Side-chain swaps in a minibinder against an NlpE C-terminal OB domain-containing protein

A loop tyrosine flanked by prolines marked the binding site on the target, an NlpE C-terminal OB domain-containing protein from a Rhodobacterales bacterium. All structures and outcomes described here were computed, not measured, with each design judged at its predicted interface.

Target sequence: MIKKLLVVSGLLLSGCSSLDQNPTRMTGAYVFGHEVRSFHPCGSSKAYWAVLPEAEAKRLNNLSLKKAQRTGKPYQPVFVDLTGHLRPSENEQGFAADYDAVLMVATVHAAQNAIPAGCVVSTGN

Starting binder, 64 residues: SSAERRKRLRAEIVEARKVVKNFDIDSEAAEKLHQIGEVIKDPEDIDLYTEEELDKIEEILKAA

Predicted complex (target, then binder):
């Protein structure tokens, strides 16, 4: 049963895009500001440069900026639940090249100001 | 020279950017990076900014 579906679908698509690019659902902290558009998965020391559809970018950026306005501090993280895939960062110019990968976001399922206690984001030290 | 100054300033901005990338968002470097955003939009265009804009960036970076 499972073998039949994999054979038909996977082989035809494999030639197009390097294909370790299956979308994955993730939760973490999103940060927006000058030079920075980052996603930090819960329980990870990884930092990803986030690429989002324009409408989702506007929504998440507004949440981060409004939190920054309320707290008086820049780069305020907001919690997001998203689906996306990773691609290598070495092809990016400038800012994204410093990140562990580029996160290509397909869907933002939820966003909120508060980072849940269970979502531990480390500094990558 | 102006070219050397611009290269140095861009490198300092990149170092501040790495601090924020590492989620050190309450740092002096994060605050400086934010303030630089009030002067310029894209440090990759550093060769396009005026000496007056570079003076402002340098003043921000030197602040204690």
């Amino acid at each position: 049963m499972i073998k039949k579906l994999l054979v038909v679908s996977g082989l035809l698509l494999s030639g197009c895009s390097s294909l370790d690019q299956n979308p994955t659902r993730m939760t973490g902290a999103y940060v927006f500001g000058h030079e920075v558009r980052s996603f930090h998965p819960c329980g990870s020391s990884k930092a990803y440069w986030a690429v989002l559809p324009e409408a989702e970018a506007k929504r998440l950026n507004n949440l981060s900026l409004k939190k920054a306005q309320r707290t008086g501090k820049p780069y305020q993280p907001v919690f997001v639940d998203l689906t996306g895939h990773l691609r290598p960062s070495e092809n990016e110019q400038g800012f994204a090249a410093d990140y562990d990968a580029v996160l290509m976001v397909a869907t933002v399922h939820a966003a909120q100001n508060a980072i849940p206690a269970g979502c531990v984001v480390s500094t990558g030290n | 020279s102006s070219a050397e100054r611009r290269k140095r300033l861009r490198a300092e901005i990149v170092e501040a950017r790495k601090v924020v990338k590492n989620f050190d968002i309450d740092s002096e470097a994060a605050e400086k990076l934010h303030q630089i955003g009030e002067v310029i939009k894209d440090p990759e265009d550093i060769d396009l900014y005026t000496e007056e804009e570079l003076d402002k960036i340098e003043e921000i970076l030197k602040a204690a």

That tyrosine, target Tyr75, met the binder's first two helices and the loop between them. Each candidate was compared with the baseline, the best design up to that point.

The first candidate changed binder Val20 to Glu and Lys21 to Val in helix 1. Val20 had packed against target Val36 and Tyr75, while Lys21 lay against target Asp98 and Tyr99 and hydrogen-bonded to the Asp98 backbone. Predicted affinity fell sharply. No reliable pose emerged, perhaps because a charge entered a nonpolar contact, valine could not replace lysine's hydrogen bond, or both.

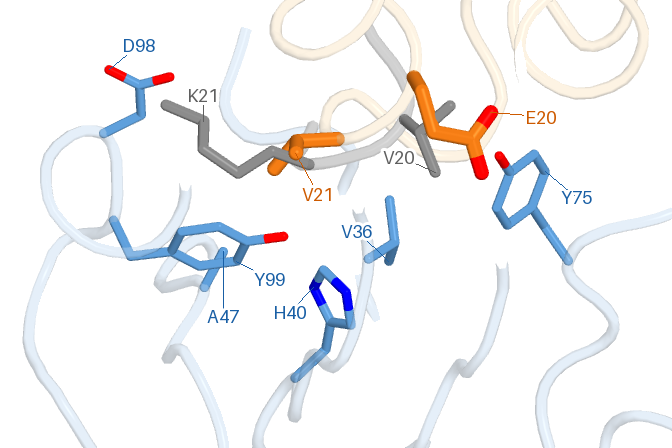
Val20 to Glu and Lys21 to Val, overlaid on the earlier pose near target Val36, Tyr75, Asp98 and Tyr99, with old side chains gray, new ones orange and target residues blue. The close-ups each come from a single predicted structure, whose polar contacts are dashed; a bond that most other predictions lack is treated as absent in the text.

Binder Gly37, which grazed target His34 from helix 2, was swapped to Gln. The predicted effect was negative. The binder could not be placed with confidence, suggesting little room for a side chain there.

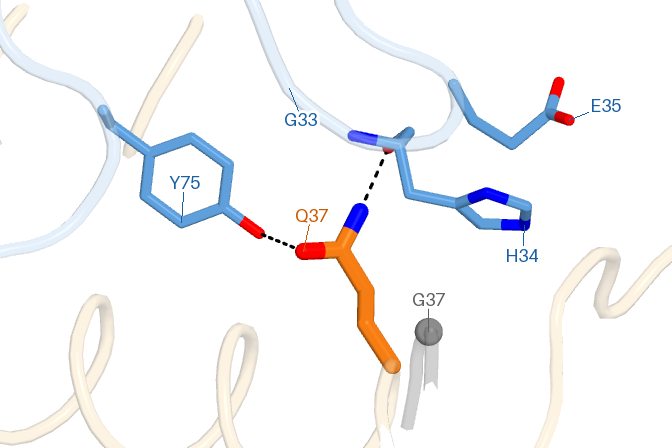
Gly37 to Gln near target Gly33, His34, Glu35 and Tyr75.

The next candidate combined binder Lys18 to Arg, Lys21 to Trp and Glu44 to His. Lys18 had brushed target Asp98, Lys21 had engaged Asp98 and Tyr99, and the loop residue Glu44 had no steady partner. Predicted affinity was lower. The pose was uncertain; a rigid indole may have fitted poorly in place of a flexible lysine, though no swap was isolated.

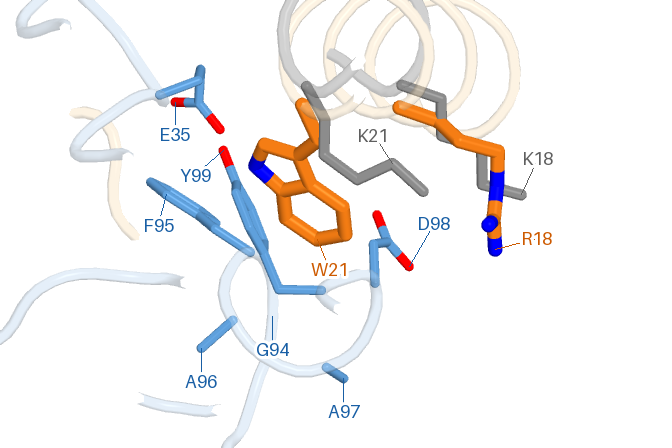
Lys18 to Arg and Lys21 to Trp, overlaid on the earlier pose near target Phe95, Asp98 and Tyr99.

Binder Val14 to Lys altered a helix 1 residue at the fringe of target Asp98. The swap was predicted to boost binding and entered the baseline. Lys14 still only skimmed Asp98, but its positive charge plausibly suited that acidic neighbour. Elsewhere, binder Glu31 and His34 gained packing against target Pro74 and Tyr75, respectively, and binder Glu38 hydrogen-bonded to target His34. Binder Lys21, Ala30 and Leu33 loosened against target Asp98, Tyr75 and His34, respectively.

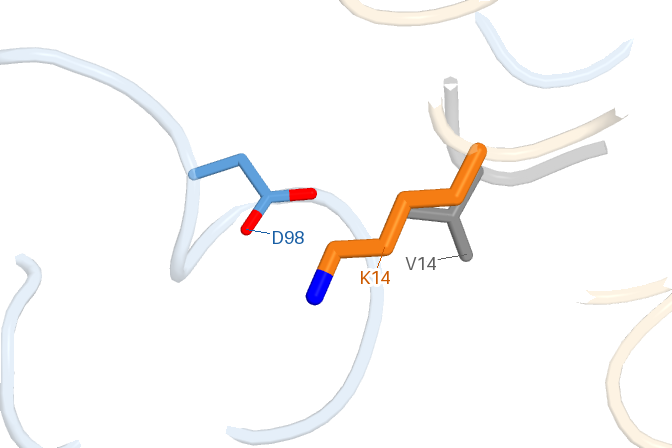
Val14 to Lys beside target Asp98.

Binder Asp24 to Arg was paired with Glu38 to Ala. The loop residue Asp24 had lightly touched target Thr123, and Glu38 had hydrogen-bonded to target His34. The predicted effect was strongly negative. Arg24 packed against Thr123 and binder Leu33 regained target His34, but the hydrogen bond vanished, as did the packing of binder Glu31 on target Pro74 and binder His34 on target Tyr75. These losses may have outweighed the gains.

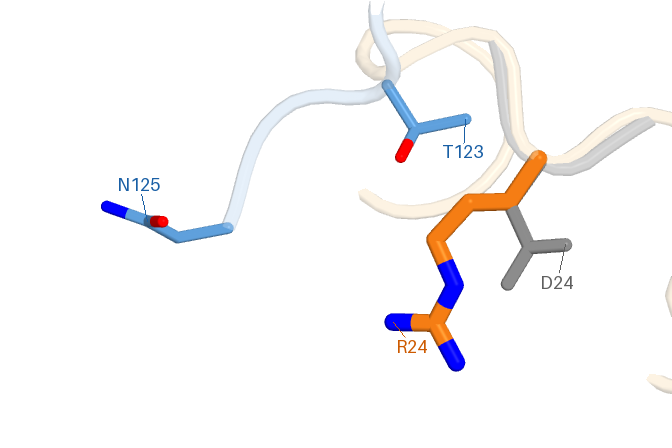
Asp24 to Arg near target Thr123 and Asn125.

Another candidate carried binder Lys21 to Ala, Ala30 to Leu and His34 to Arg. Lys21 had contacted target Tyr99 and the Asp98 backbone. In helix 2, Ala30 had skimmed target Pro74 and Tyr75, and binder His34 had packed against both. Predicted affinity was far lower. No dependable pose was found, possibly reflecting the lost lysine contacts or crowding around Tyr75.

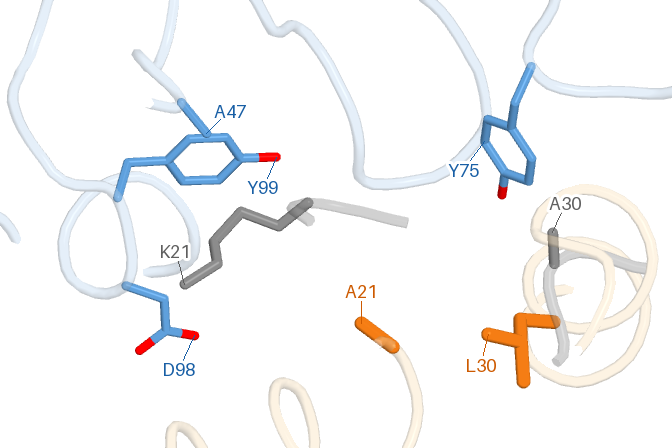
Lys21 to Ala and Ala30 to Leu, overlaid on the earlier pose near target Tyr75, Asp98 and Tyr99.

Binder Gly37, at the edge of target His34, was then swapped to Lys. This was predicted to diminish binding greatly. As with glutamine, the placement was unreliable, consistent with a space too tight for long side chains, charged or neutral.

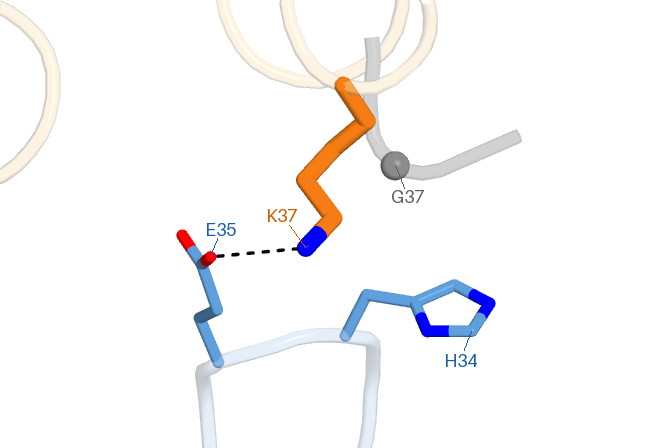
Gly37 to Lys near target His34 and Glu35.

Binder Ala16 to Leu changed a helix 1 position with no steady target contact. Predicted affinity fell. Leu16 also stayed clear of the target, and binder Ala30 regained packing on target Tyr75, so the contacts did not explain the decline.

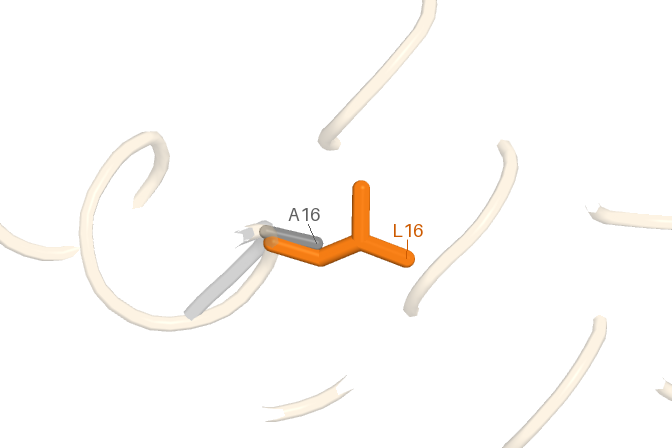
Ala16 to Leu, with no target residue close enough to draw.

Binder Asp24 to Pro came with Leu33 to Phe. Asp24 had grazed target Thr123, and Leu33 had rested on target Tyr75 from helix 2. The pair had a large negative predicted effect. The complex was poorly defined; proline may have distorted the loop, or phenylalanine may have been too bulky beside Tyr75.

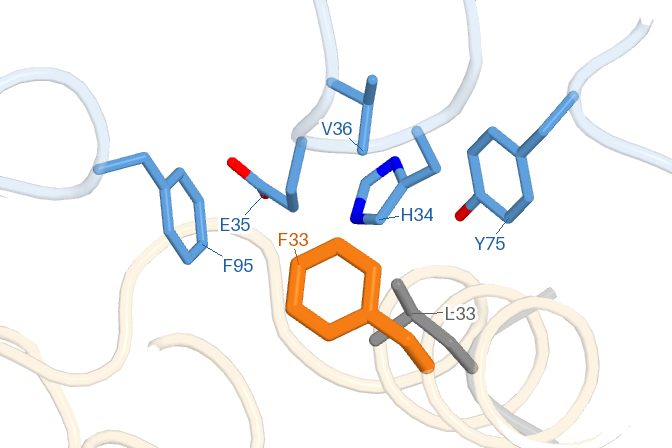
Leu33 to Phe near target His34, Glu35, Val36, Tyr75 and Phe95.

Binder Arg17 to Gly, Ile25 to Glu and Asp26 to Ile were made together. From helix 1, Arg17 had packed against target Glu35 and Phe95 and formed a salt bridge with Glu35. In the loop, Ile25 had lain on target Tyr75 and Pro77, and Asp26 had brushed target Lys73 and Gln76. Predicted affinity fell steeply. No convincing pose remained, plausibly because an ion pair was removed while a nonpolar contact became charged.

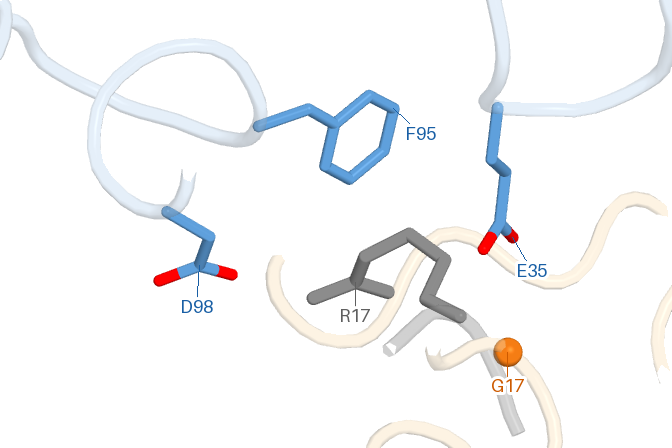
Arg17 to Gly, overlaid on the earlier pose near target Glu35, Phe95 and Asp98.

The following candidate joined binder Phe23 to Met with Glu38 to Leu. Phe23 had reached from the loop to target Ala29, Val31, His40, Pro77 and Val121, and Glu38 had hydrogen-bonded to target His34. The swaps were predicted to diminish binding severely. The pose was doubtful. Methionine may have filled that largely nonpolar pocket less well than a ring, and leucine could not supply the hydrogen bond.

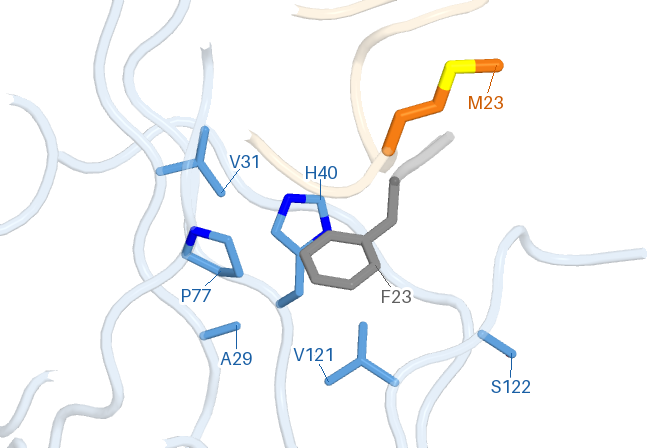
Phe23 to Met, overlaid on the earlier pose among target Ala29, Val31, His40, Pro77 and Val121.

Binder Leu33 to Val and His34 to Asn altered neighbours that both packed on target Tyr75, with the histidine also covering target Pro74. Predicted affinity was much lower. The binder found no secure placement, perhaps because smaller side chains covered this loop poorly, and both are less favourable in a helix.

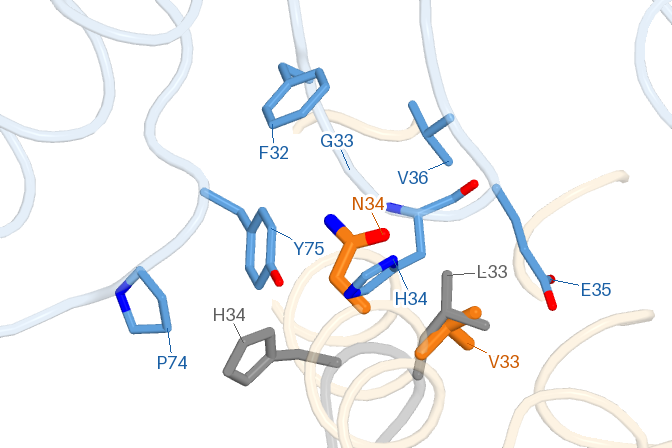
Leu33 to Val and binder His34 to Asn near target His34, Pro74 and Tyr75.

Binder Val39, a helix 2 residue without a steady target partner, was swapped to Ile. The predicted effect was negative. Ile39 gained no contact, and binder His34 lost its packing on target Tyr75, hinting that the added bulk shifted the helix.

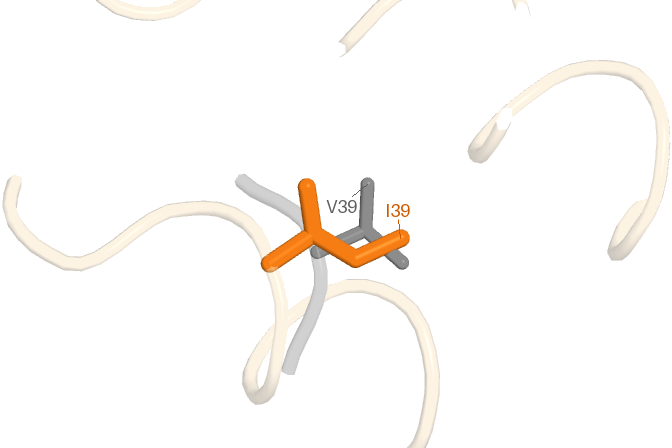
Val39 to Ile, with no target residue within drawing range.

Binder Ala16 to Leu returned alongside Ile40 to Thr in a loop and Glu59 to Ala in helix 3. None of the old residues had steadily touched the target. Predicted affinity rose, and all three swaps joined the baseline. The new residues made no steady contact either, and binder Lys21 lost its hydrogen bond to target Asp98, leaving the gain unexplained. Since Leu16 alone had been unfavourable, the benefit presumably involved one or both of its companions.

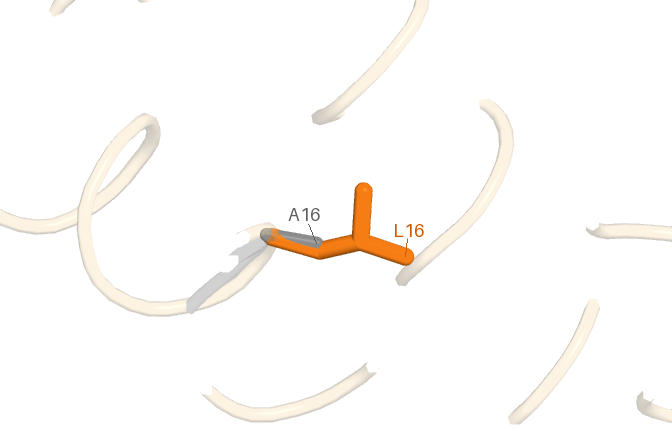
Ala16 to Leu, with no target residue near enough to show.

Binder Asp24 to Ala, Gly37 to Thr and Glu38 to Tyr were then combined. Asp24 had skimmed target Thr123, while Gly37 had grazed target His34 and Glu38 had hydrogen-bonded to it. The predicted effect was markedly negative. The pose was unresolved. Crowding at position 37 would fit the earlier swaps there, although the other changes could have contributed.

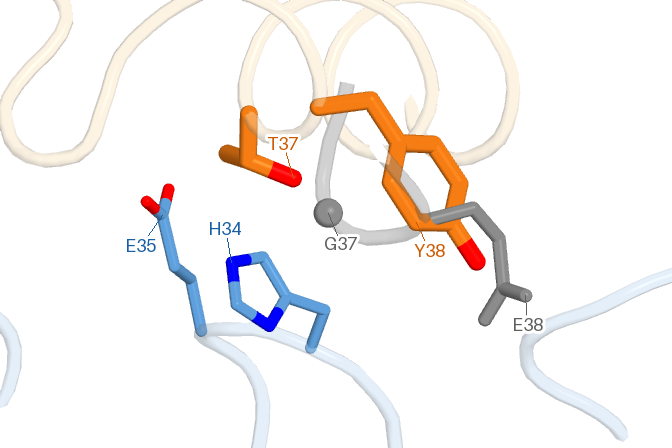
Gly37 to Thr and Glu38 to Tyr near target His34 and Glu35.

Binder Ala30, in light contact with target Pro74 and Tyr75, was swapped to Met. Predicted affinity fell substantially. No trustworthy pose was obtained. Together with the candidate containing Leu30, this suggested that only a small side chain fitted against the tyrosine.

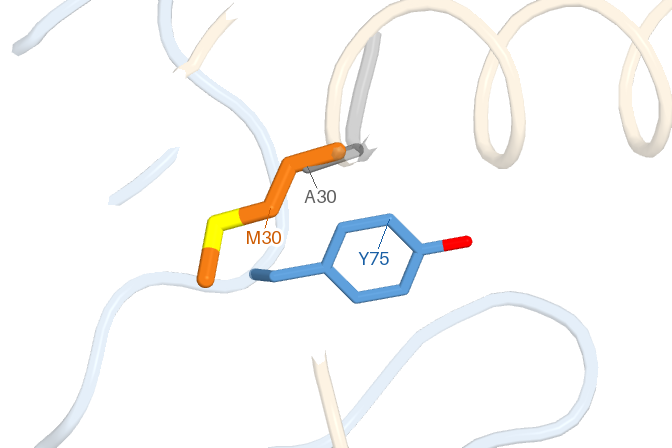
Ala30 to Met beside target Tyr75.

Binder Asp26 to Asn was paired with Thr50 to Ser. In this baseline Asp26 formed a salt bridge with target Lys73, while the loop residue Thr50 had no steady target contact. Predicted affinity was higher, and both swaps were kept. Asn26 only brushed target Lys73 and Gln76, Ser50 stayed away from the target, and binder Glu38 lost its hydrogen bond. However, binder Arg17 gained a salt bridge with target Asp98, and binder Leu33 and Glu44 packed against target His34. This resettling may have repaid the losses, though neither swap could be credited alone.

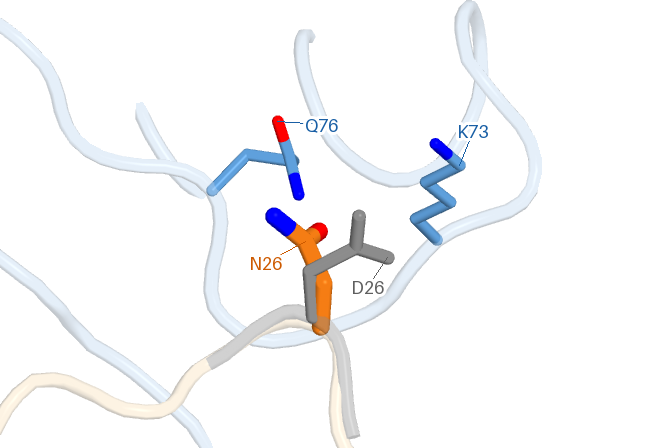
Asp26 to Asn near target Lys73 and Gln76.

That candidate was the best overall, with far higher predicted affinity than the start and a confidently modelled interface. It carried Val14 to Lys, Ala16 to Leu, Asp26 to Asn, Ile40 to Thr, Thr50 to Ser and Glu59 to Ala.

Final binder: SSAERRKRLRAEIKELRKVVKNFDINSEAAEKLHQIGEVTKDPEDIDLYSEEELDKIEAILKAA

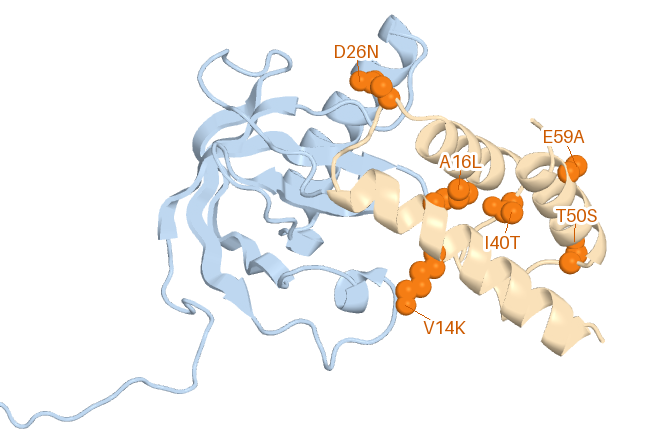
The final complex, with the target pale blue, the binder pale orange and side chains that differ from the start as orange spheres.

Taken together, the predictions favoured nonpolar cover for target Tyr75 from binder Val20, Ile25, Ala30 and Leu33, with binder His34 on target Pro74. They favoured an aromatic ring at binder position 23, against target Ala29, His40, Pro77 and Val121. The target's acidic patch suited long, basic side chains: in the final model, binder Lys14 formed a salt bridge with Asp98, Arg17 bridged Glu35 and Asp98 while packing on Phe95, and Lys21 lay on Tyr99. Binder Glu44 packed against target His34, Glu35 and Phe95 and hydrogen-bonded to the Glu35 backbone, whereas the salt bridge to target Lys73 appeared dispensable.

The clearest things to avoid, judging from single swaps, were long side chains at binder positions 30 and 37. Candidates that put charge at 20 or 25, or replaced Arg17, Lys21, Phe23, Asp24, Leu33, His34 or Glu38, also had lower predicted affinity, but only in combined swaps. The predictions thus favoured keeping the nonpolar centre snug, leaving Ala30 and Gly37 small, and placing positive charge near target Asp98.